# Shaping a minibinder against a cobalamin-binding protein

A tryptophan on a loop is the landmark of this site on the target, a cobalamin-binding protein. The starting design, a helical minibinder of 73 residues, gathers side chains from its third and fourth helices around that ring. All structures and outcomes here are computed, not measured: binding is judged from models of the complex.

Target sequence: MSTEILENLKKAVMEYDHEGAATLARKAVEEKVDPLEALNALTVAVRQVGDGFGRGELWLPDLIGAAETMMSVMPILDEEIERKGAKRQSLGTVAIGTVYGDIHTIGKTMVATLLMAEGFTVHDLGINVTAETFVEAVKKYKVDILAMSALMTTTAPEQRKVISALKEKGIRDKVKIMVGGGGITQKFADEIGADGYDPTAPGAAKLARTLVGK

Starting binder sequence: MDFEKELRKLMKPEDLEEFEELFEIFREEYGDGELTEREAMRLYEMAFYEVYKKDREKLREFREFMKEFLRRQ

This is the structural model for those sequences.
């Protein structure tokens, strides 16, 4: 019954079957399975993959496959959660993106996936994200954490521009800012006034918990 | 085994320079110490993924490669 659909949904995530997962999610909605239970099943599955990745037992195809599978299902479940007037339980809301002028995705995607595994609600803004778009996302989603990635030293200054824009809008103190990527150092993160820096995706996901006060 | 040499066999020759550049960027970010075999594999897979992130066929080949390589471990 609903237990079987939930187990099959978890299995689809663990096997990276995003078409099968989306079909199962739609079936779950049609059969009136609790969308919060379905979301919990997905989170458990992604967490298992994220934990395995962090231990070095799983690899990038596993992490990305699980993330893509979860992302194929999330709109279906979110729509049903909203329709029922229910609310997702999470550690907090994160907006994440790679800064303007930077088109590298892998570090940002790894962090986003591991944040979902930790239990955060994640809004992935993509790559080449302008300061204006970051600021709009902070306001729109009432984010707890803004995460910015910059792989190149030439794009890293965009992180400073975003922080300045948040100050200019008077909302800098309402969000924690986490920065990362190959283009920056701890020293740079401190200089631009970020709240946290971690050079690794697993470390960044754990840092996010600290930033929201756990 | 020799993860890098096997992984390169999946790559188009014209993409090897970008792959090597990305590996060096990730390696520098990682730190100065010696890489364990598994740490090096992680950095190589990241570089491969970044090169081919929009090439669905290459990413499928990569997924199969990883499954087979790890099975043989």
């Amino acid at each position: 019954m609903s237990t079987e659909i939930l187990e099959n949904l978890k299995k689809a995530v663990m096997e990276y079957d995003h078409e099968g997962a989306a079909t199962l999610a739609r079936k779950a909605v049609e059969e009136k399975v609790d969308p919060l239970e379905a979301l919990n099943a997905l989170t458990v599955a992604v967490r298992q993959v994220g934990d395995g990745f962090g231990r070095g037992e799983l690899w990038l195809p596993d992490l990305i496959g699980a993330a893509e599978t979860m992302m194929s299902v999330m709109p279906i479940l979110d729509e049903e959660i909203e329709r029922k007037g229910a609310k997702r339980q999470s550690l907090g809301t994160v907006a994440i993106g790679t800064v303007y002028g930077d088109i590298h995705t892998i570090g940002k995607t790894m962090v986003a996936t591991l944040l979902m595994a930790e239990g955060f609600t994640v809004h992935d803004l993509g790559i080449n994200v302008t300061a204006e778009t970051f600021v709009e996302a902070v306001k729109k989603y009432k984010v707890d954490i803004l995460a910015m990635s910059a792989l190149m030293t030439t794009t890293a200054p965009e992180q400073r521009k975003v922080i300045s824009a948040l100050k200019e809008k008077g909302i800098r103190d309402k969000v924690k800012i986490m920065v990362g990527g190959g283009g920056i150092t701890q020293k740079f993160a401190d200089e631009i006034g970020a709240d946290g820096y971690d050079p690794t995706a697993p470390g960044a996901a754990k840092l996010a918990r600290t930033l929201v006060g756990k | 085994m020799d993860f890098e040499k096997e992984l390169r066999k999946l790559m188009k020759p014209e993409d090897l320079e970008e792959f090597e550049e990305l590996f060096e960027i990730f390696r520098e970010e990682y730190g100065d110490g010696e890489l364990t075999e598994r740490e090096a594999m992680r950095l190589y897979e990241m570089a491969f993924y970044e090169v081919y992130k929009k090439d669905r066929e290459k990413l499928r080949e990569f997924r199969e490669f990883m499954k087979e390589f790890l099975r043989r471990q």

The tryptophan is target Trp59. The binder also reaches the target's stretch from Ile103 to Ile106 and, through helix 2, target Leu151 and Gly182. Each variant makes one substitution in the reference, the best design so far, and is compared with it.

## Helix 1, away from the target

Here Lys5Arg raises predicted binding. Neither the lysine nor the arginine makes a lasting contact with the target, so the interface does not explain the gain. Arg5 is carried forward in the new reference.

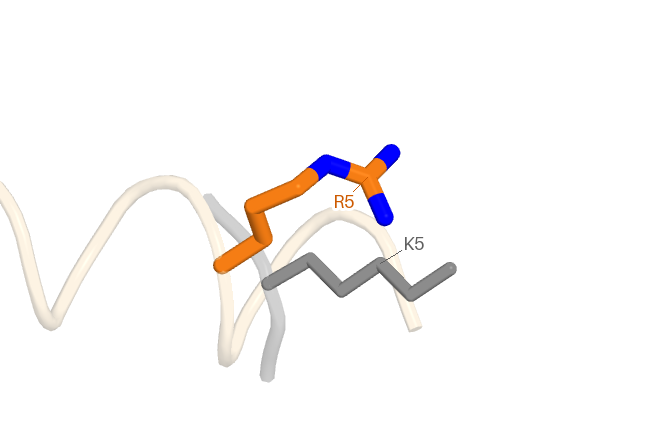
Lys5Arg is shown with the old side chain in gray and the new in orange; target residues, blue in close-ups, are too distant to appear here. The close-ups each come from a single predicted structure, whose polar contacts are dashed; the discussion ignores those that don't recur across predictions.

## Around the target's Trp59

Glu45Met makes the modelled binder far less sticky toward the target. In the reference, Glu45 on helix 3 lies against target Trp59 and Leu60 and hydrogen-bonds to the Leu60 backbone. Methionine has similar reach but cannot replace that bond, which may be why the variant has no reliable bound position.

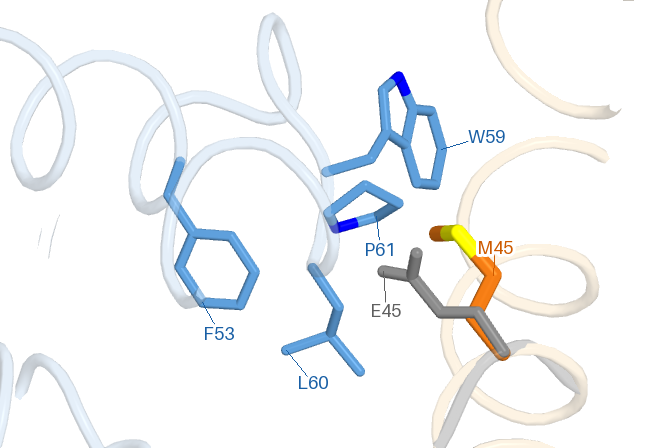
Glu45Met is laid onto the reference pose beside target Phe53, Trp59, Leu60 and Pro61.

When Met41Phe is applied, binding is expected to weaken sharply. The binder's Met41, also on helix 3, rests against target Trp59, whereas the phenylalanine variant gives no convincing complex. A flexible methionine can mould itself to an indole ring, and a rigid, wider side chain probably fits less easily.

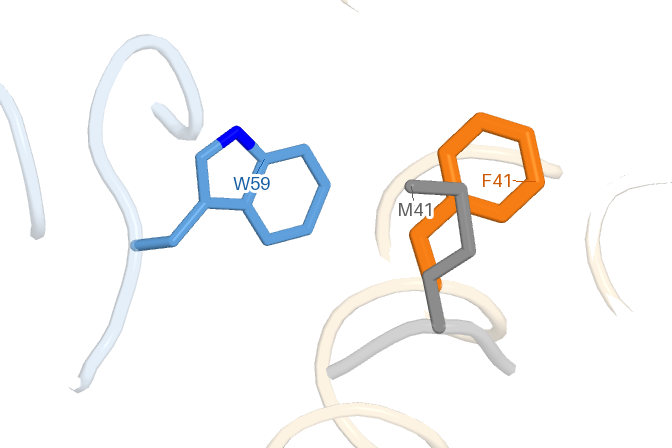
Met41Phe is shown with target Trp59.

With Leu70Tyr, the computed outcome is a steep decline. Leu70 meets target Trp59 from binder helix 4, and with tyrosine there the binder's placement becomes uncertain. As at position 41, the space beside the tryptophan seems to suit an aliphatic side chain better than another ring.

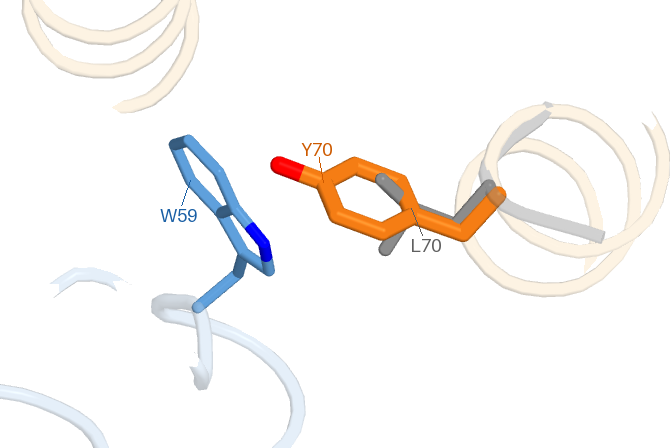
Leu70Tyr is overlaid on the reference pose next to target Trp59.

## Near the target's His104 and Ile106

Leu22Met is predicted to be highly detrimental to binding. Leu22 on binder helix 2 only grazes target His104 and Leu151, yet the methionine variant cannot be docked with confidence. Such light contacts do not account for so large a loss.

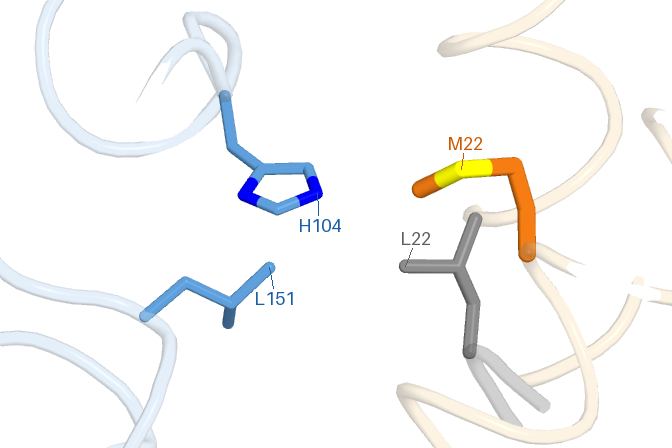
Leu22Met is shown with target His104 and Leu151.

Tyr49Phe greatly lowers predicted binding. Tyr49 on binder helix 3 nestles against target Ile64 and Ile106, and removing only its hydroxyl leaves no dependable binding mode. The reference shows no hydrogen bond from that hydroxyl to the target, so its role remains unexplained.

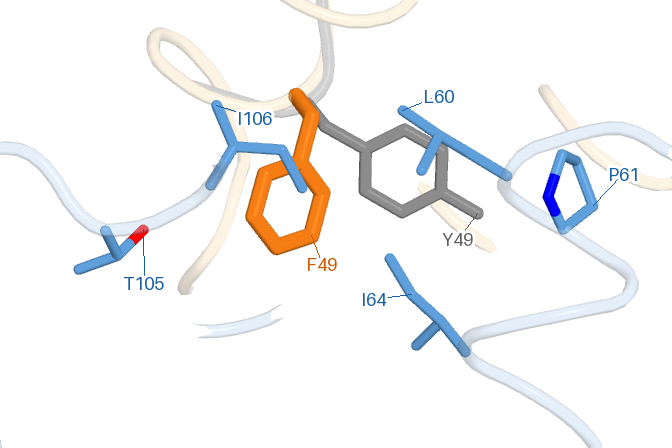
Tyr49Phe is laid onto the reference pose among target Leu60, Pro61, Ile64, Thr105 and Ile106.

## Helix 3 and the target's backbone

Glu45Ala leaves the binder much less sticky in the prediction, with no settled position on the target. Alanine is too short to reproduce the glutamate's packing against target Trp59 and Leu60, and its methyl group cannot hydrogen-bond to the backbone.

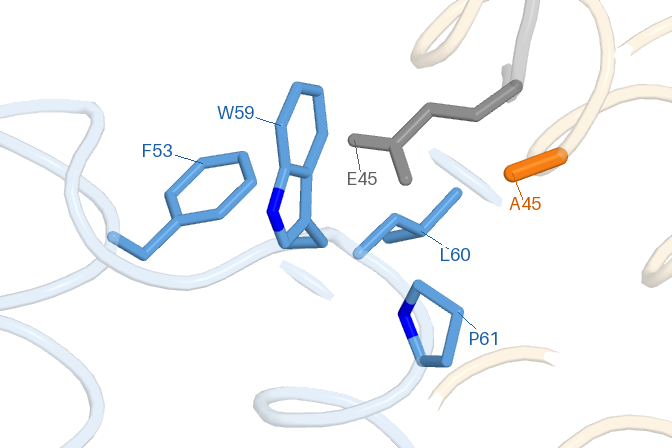
Glu45Ala is shown facing target Phe53, Trp59, Leu60 and Pro61.

With Glu45Lys in place, the hold on the target is expected to weaken greatly, and no trustworthy complex emerges. Lysine is long enough to pack, but it reverses the charge and can only donate hydrogen bonds. The backbone NH of target Leu60, the glutamate's likely partner, needs an acceptor.

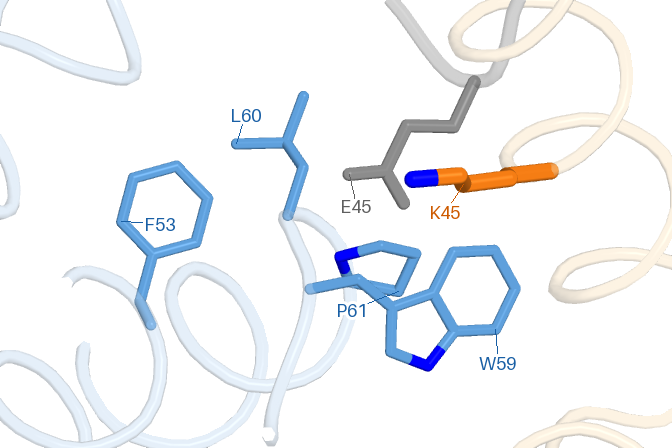
Glu45Lys is shown near target Phe53, Trp59, Leu60 and Pro61.

The substitution Glu50Tyr brings a large decline in computed binding. Glu50 on binder helix 3 touches target His104 and hydrogen-bonds to the backbone of Thr105 and Ile106, as well as to the Thr105 side chain. The tyrosine variant finds no clear seat, plausibly because a bulky phenol cannot engage neighboring donors together as a compact carboxylate can.

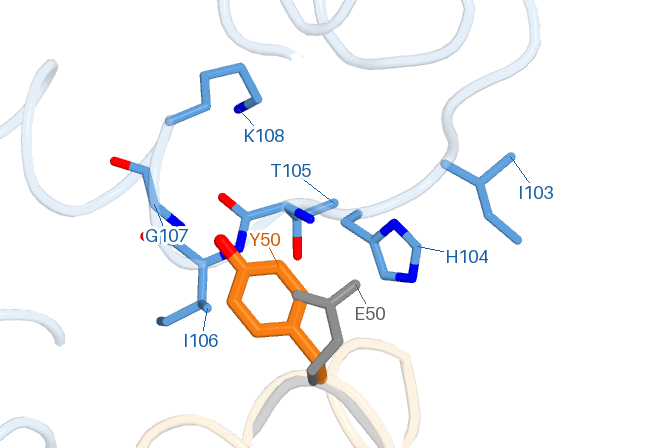
Glu50Tyr is overlaid on the reference pose along the target segment from Ile103 to Lys108.

Glu45Gln is predicted to be very harmful to binding. Glutamine keeps nearly the shape that fits against target Trp59 and Leu60, yet the model no longer places the binder reliably. This suggests that the charge itself matters, since a neutral amide generally accepts hydrogen bonds more weakly than a carboxylate.

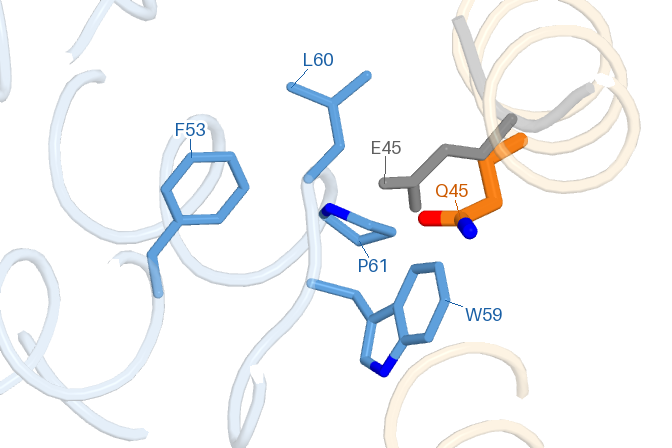
Glu45Gln is shown beside target Phe53, Trp59, Leu60 and Pro61.

## The target's Gly182 and Thr105 loops

Here Glu29Gln raises predicted binding. Glu29 on binder helix 2 leans on target Gly182 and hydrogen-bonds to its backbone; in this model, glutamine keeps the packing without the bond. The contacts alone do not explain the gain, though a neutral side chain may be cheaper to shield from water against this loop. Gln29 joins Arg5 in the reference.

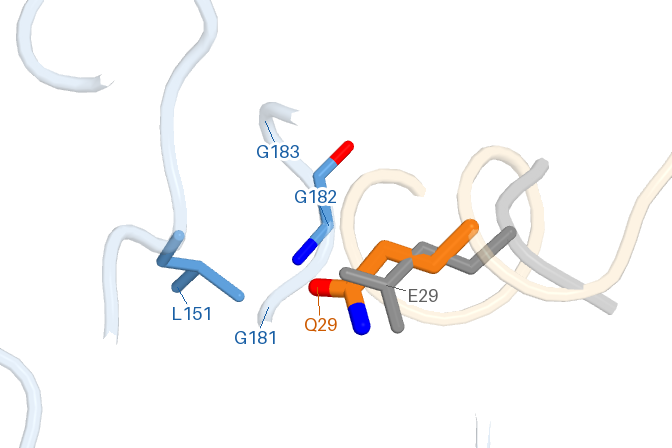
Glu29Gln is shown with target Leu151, Gly181, Gly182 and Gly183.

Glu50Thr renders the modelled binder far less sticky, and its position on the target becomes doubtful. Threonine can hydrogen-bond, but it is uncharged and probably too short to reach the backbone of target Thr105 and Ile106. Taken with the tyrosine result, this suggests that a hydroxyl is no stand-in for the carboxylate.

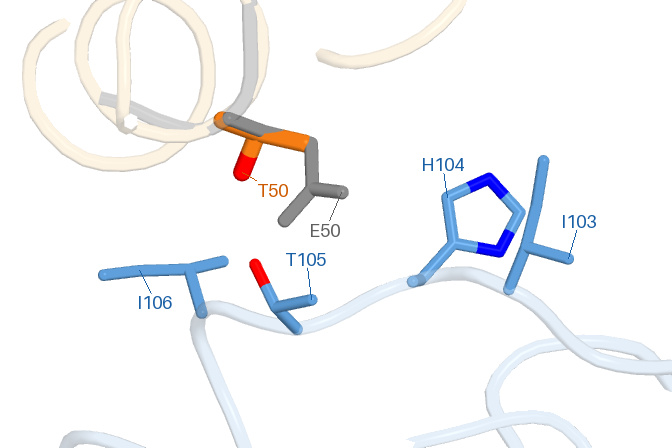
Glu50Thr is laid onto the reference pose by target Ile103, His104, Thr105 and Ile106.

When Lys53Phe is applied, binding is expected to strengthen. Lys53, in the binder loop after helix 3, hydrogen-bonds to the backbone of target Ile103 and rests on Thr105; phenylalanine keeps only the Thr105 contact. Nearby, binder Glu50 trades its bond to the Thr105 side chain for packing against that residue. A ring may cover the threonine well enough to outweigh the lost bonds. The reference now also carries Phe53.

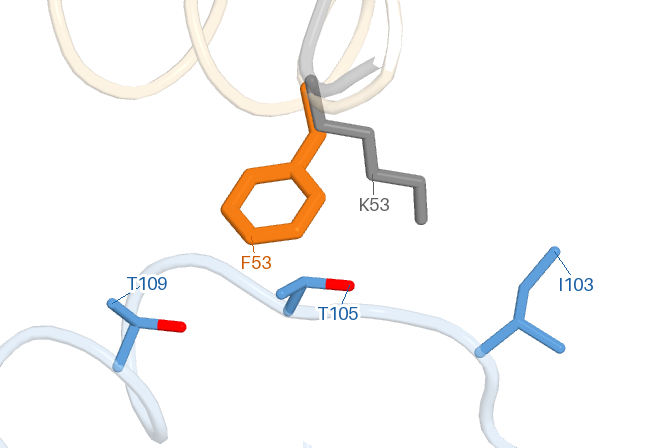
Lys53Phe is shown with target Ile103, Thr105 and Thr109.

## Around the target's Pro61

With Arg63Met, the computed outcome is a decline. Arg63 on binder helix 4 lies against target Tyr16 and Pro61, and methionine touches the same residues, so the contacts leave the difference unexplained. Arginine's positive charge may suit the tyrosine ring and the target's nearby Glu15.

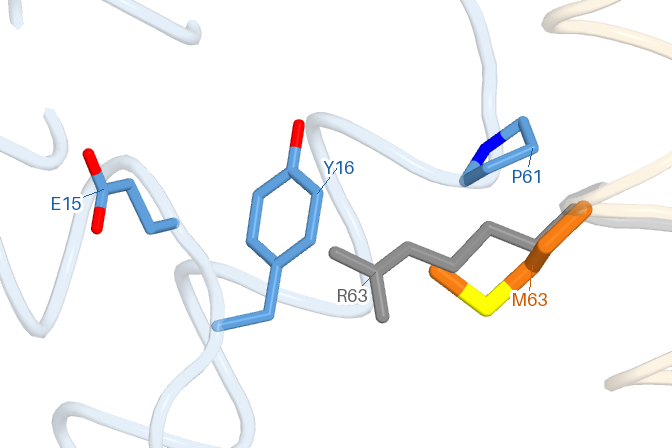
Arg63Met is shown with target Glu15, Tyr16 and Pro61.

Applied to the current reference, Glu45Lys is again predicted to be severely detrimental. The glutamate's contacts with target Trp59 and Leu60 give way to an ill-defined complex. The substitutions gained at binder positions 29 and 53 evidently cannot compensate.

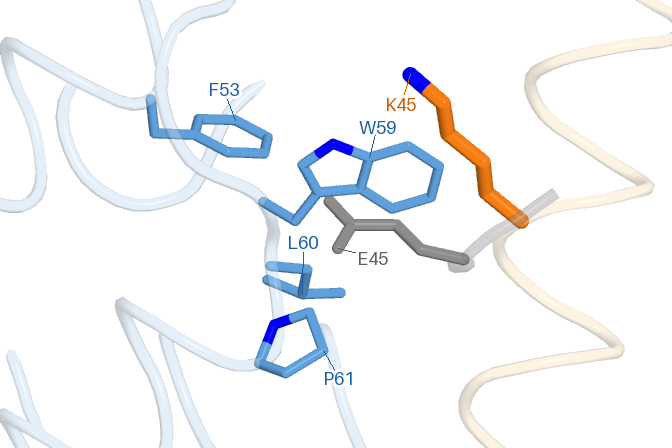
Glu45Lys in the updated binder is shown with target Phe53, Trp59, Leu60 and Pro61.

## Helix 2 and the target's glycines

Gln29Met lowers predicted binding. In the current reference model, binder Gln29 both touches target Gly182 and hydrogen-bonds to its backbone. Methionine extends the packing to target Gly181 but makes no such bond. Since glutamine outranks both glutamate and methionine, this backbone-rich surface seems to prefer a polar, uncharged partner.

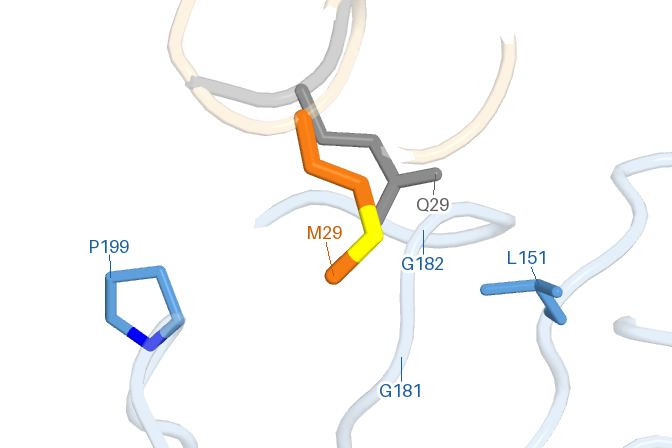
Gln29Met is shown with target Leu151, Gly181, Gly182 and Pro199.

## The interface as a whole

The best design of the series is Lys5Arg/Glu29Gln/Lys53Phe. It ranks far above the start in predicted binding, and its interface is modelled with confidence.

Final binder sequence: MDFERELRKLMKPEDLEEFEELFEIFREQYGDGELTEREAMRLYEMAFYEVYFKDREKLREFREFMKEFLRRQ

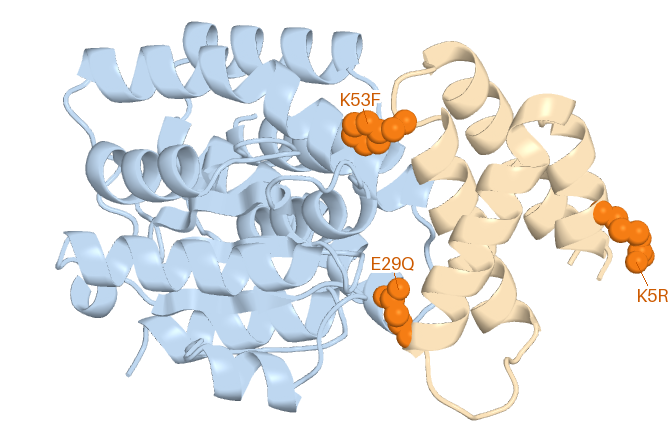
The whole final complex shows the target in pale blue and the binder in pale orange, with the Lys5Arg/Glu29Gln/Lys53Phe side chains as orange spheres.

The predictions favor a binder anchored by glutamates on helix 3 that bond to the target's backbone: Glu45 to target Leu60, and Glu50 to target Thr105 and Ile106. Every replacement tried at either position is very costly, even glutamine at 45.

Around target Trp59, they favor aliphatic side chains, with binder Met41 and Leu70 far ahead of the aromatic alternatives tested. They also favor keeping binder Tyr49 and Leu22, where seemingly mild substitutions fare very badly, and prefer arginine to methionine at 63, beside target Tyr16 and Pro61.

Elsewhere, the models prefer a neutral amide at binder position 29 against target Gly182, a phenyl ring at 53 against target Thr105 and, for no visible reason, arginine at 5. Above all, they advise against removing the anchoring carboxylates or crowding the tryptophan with further rings.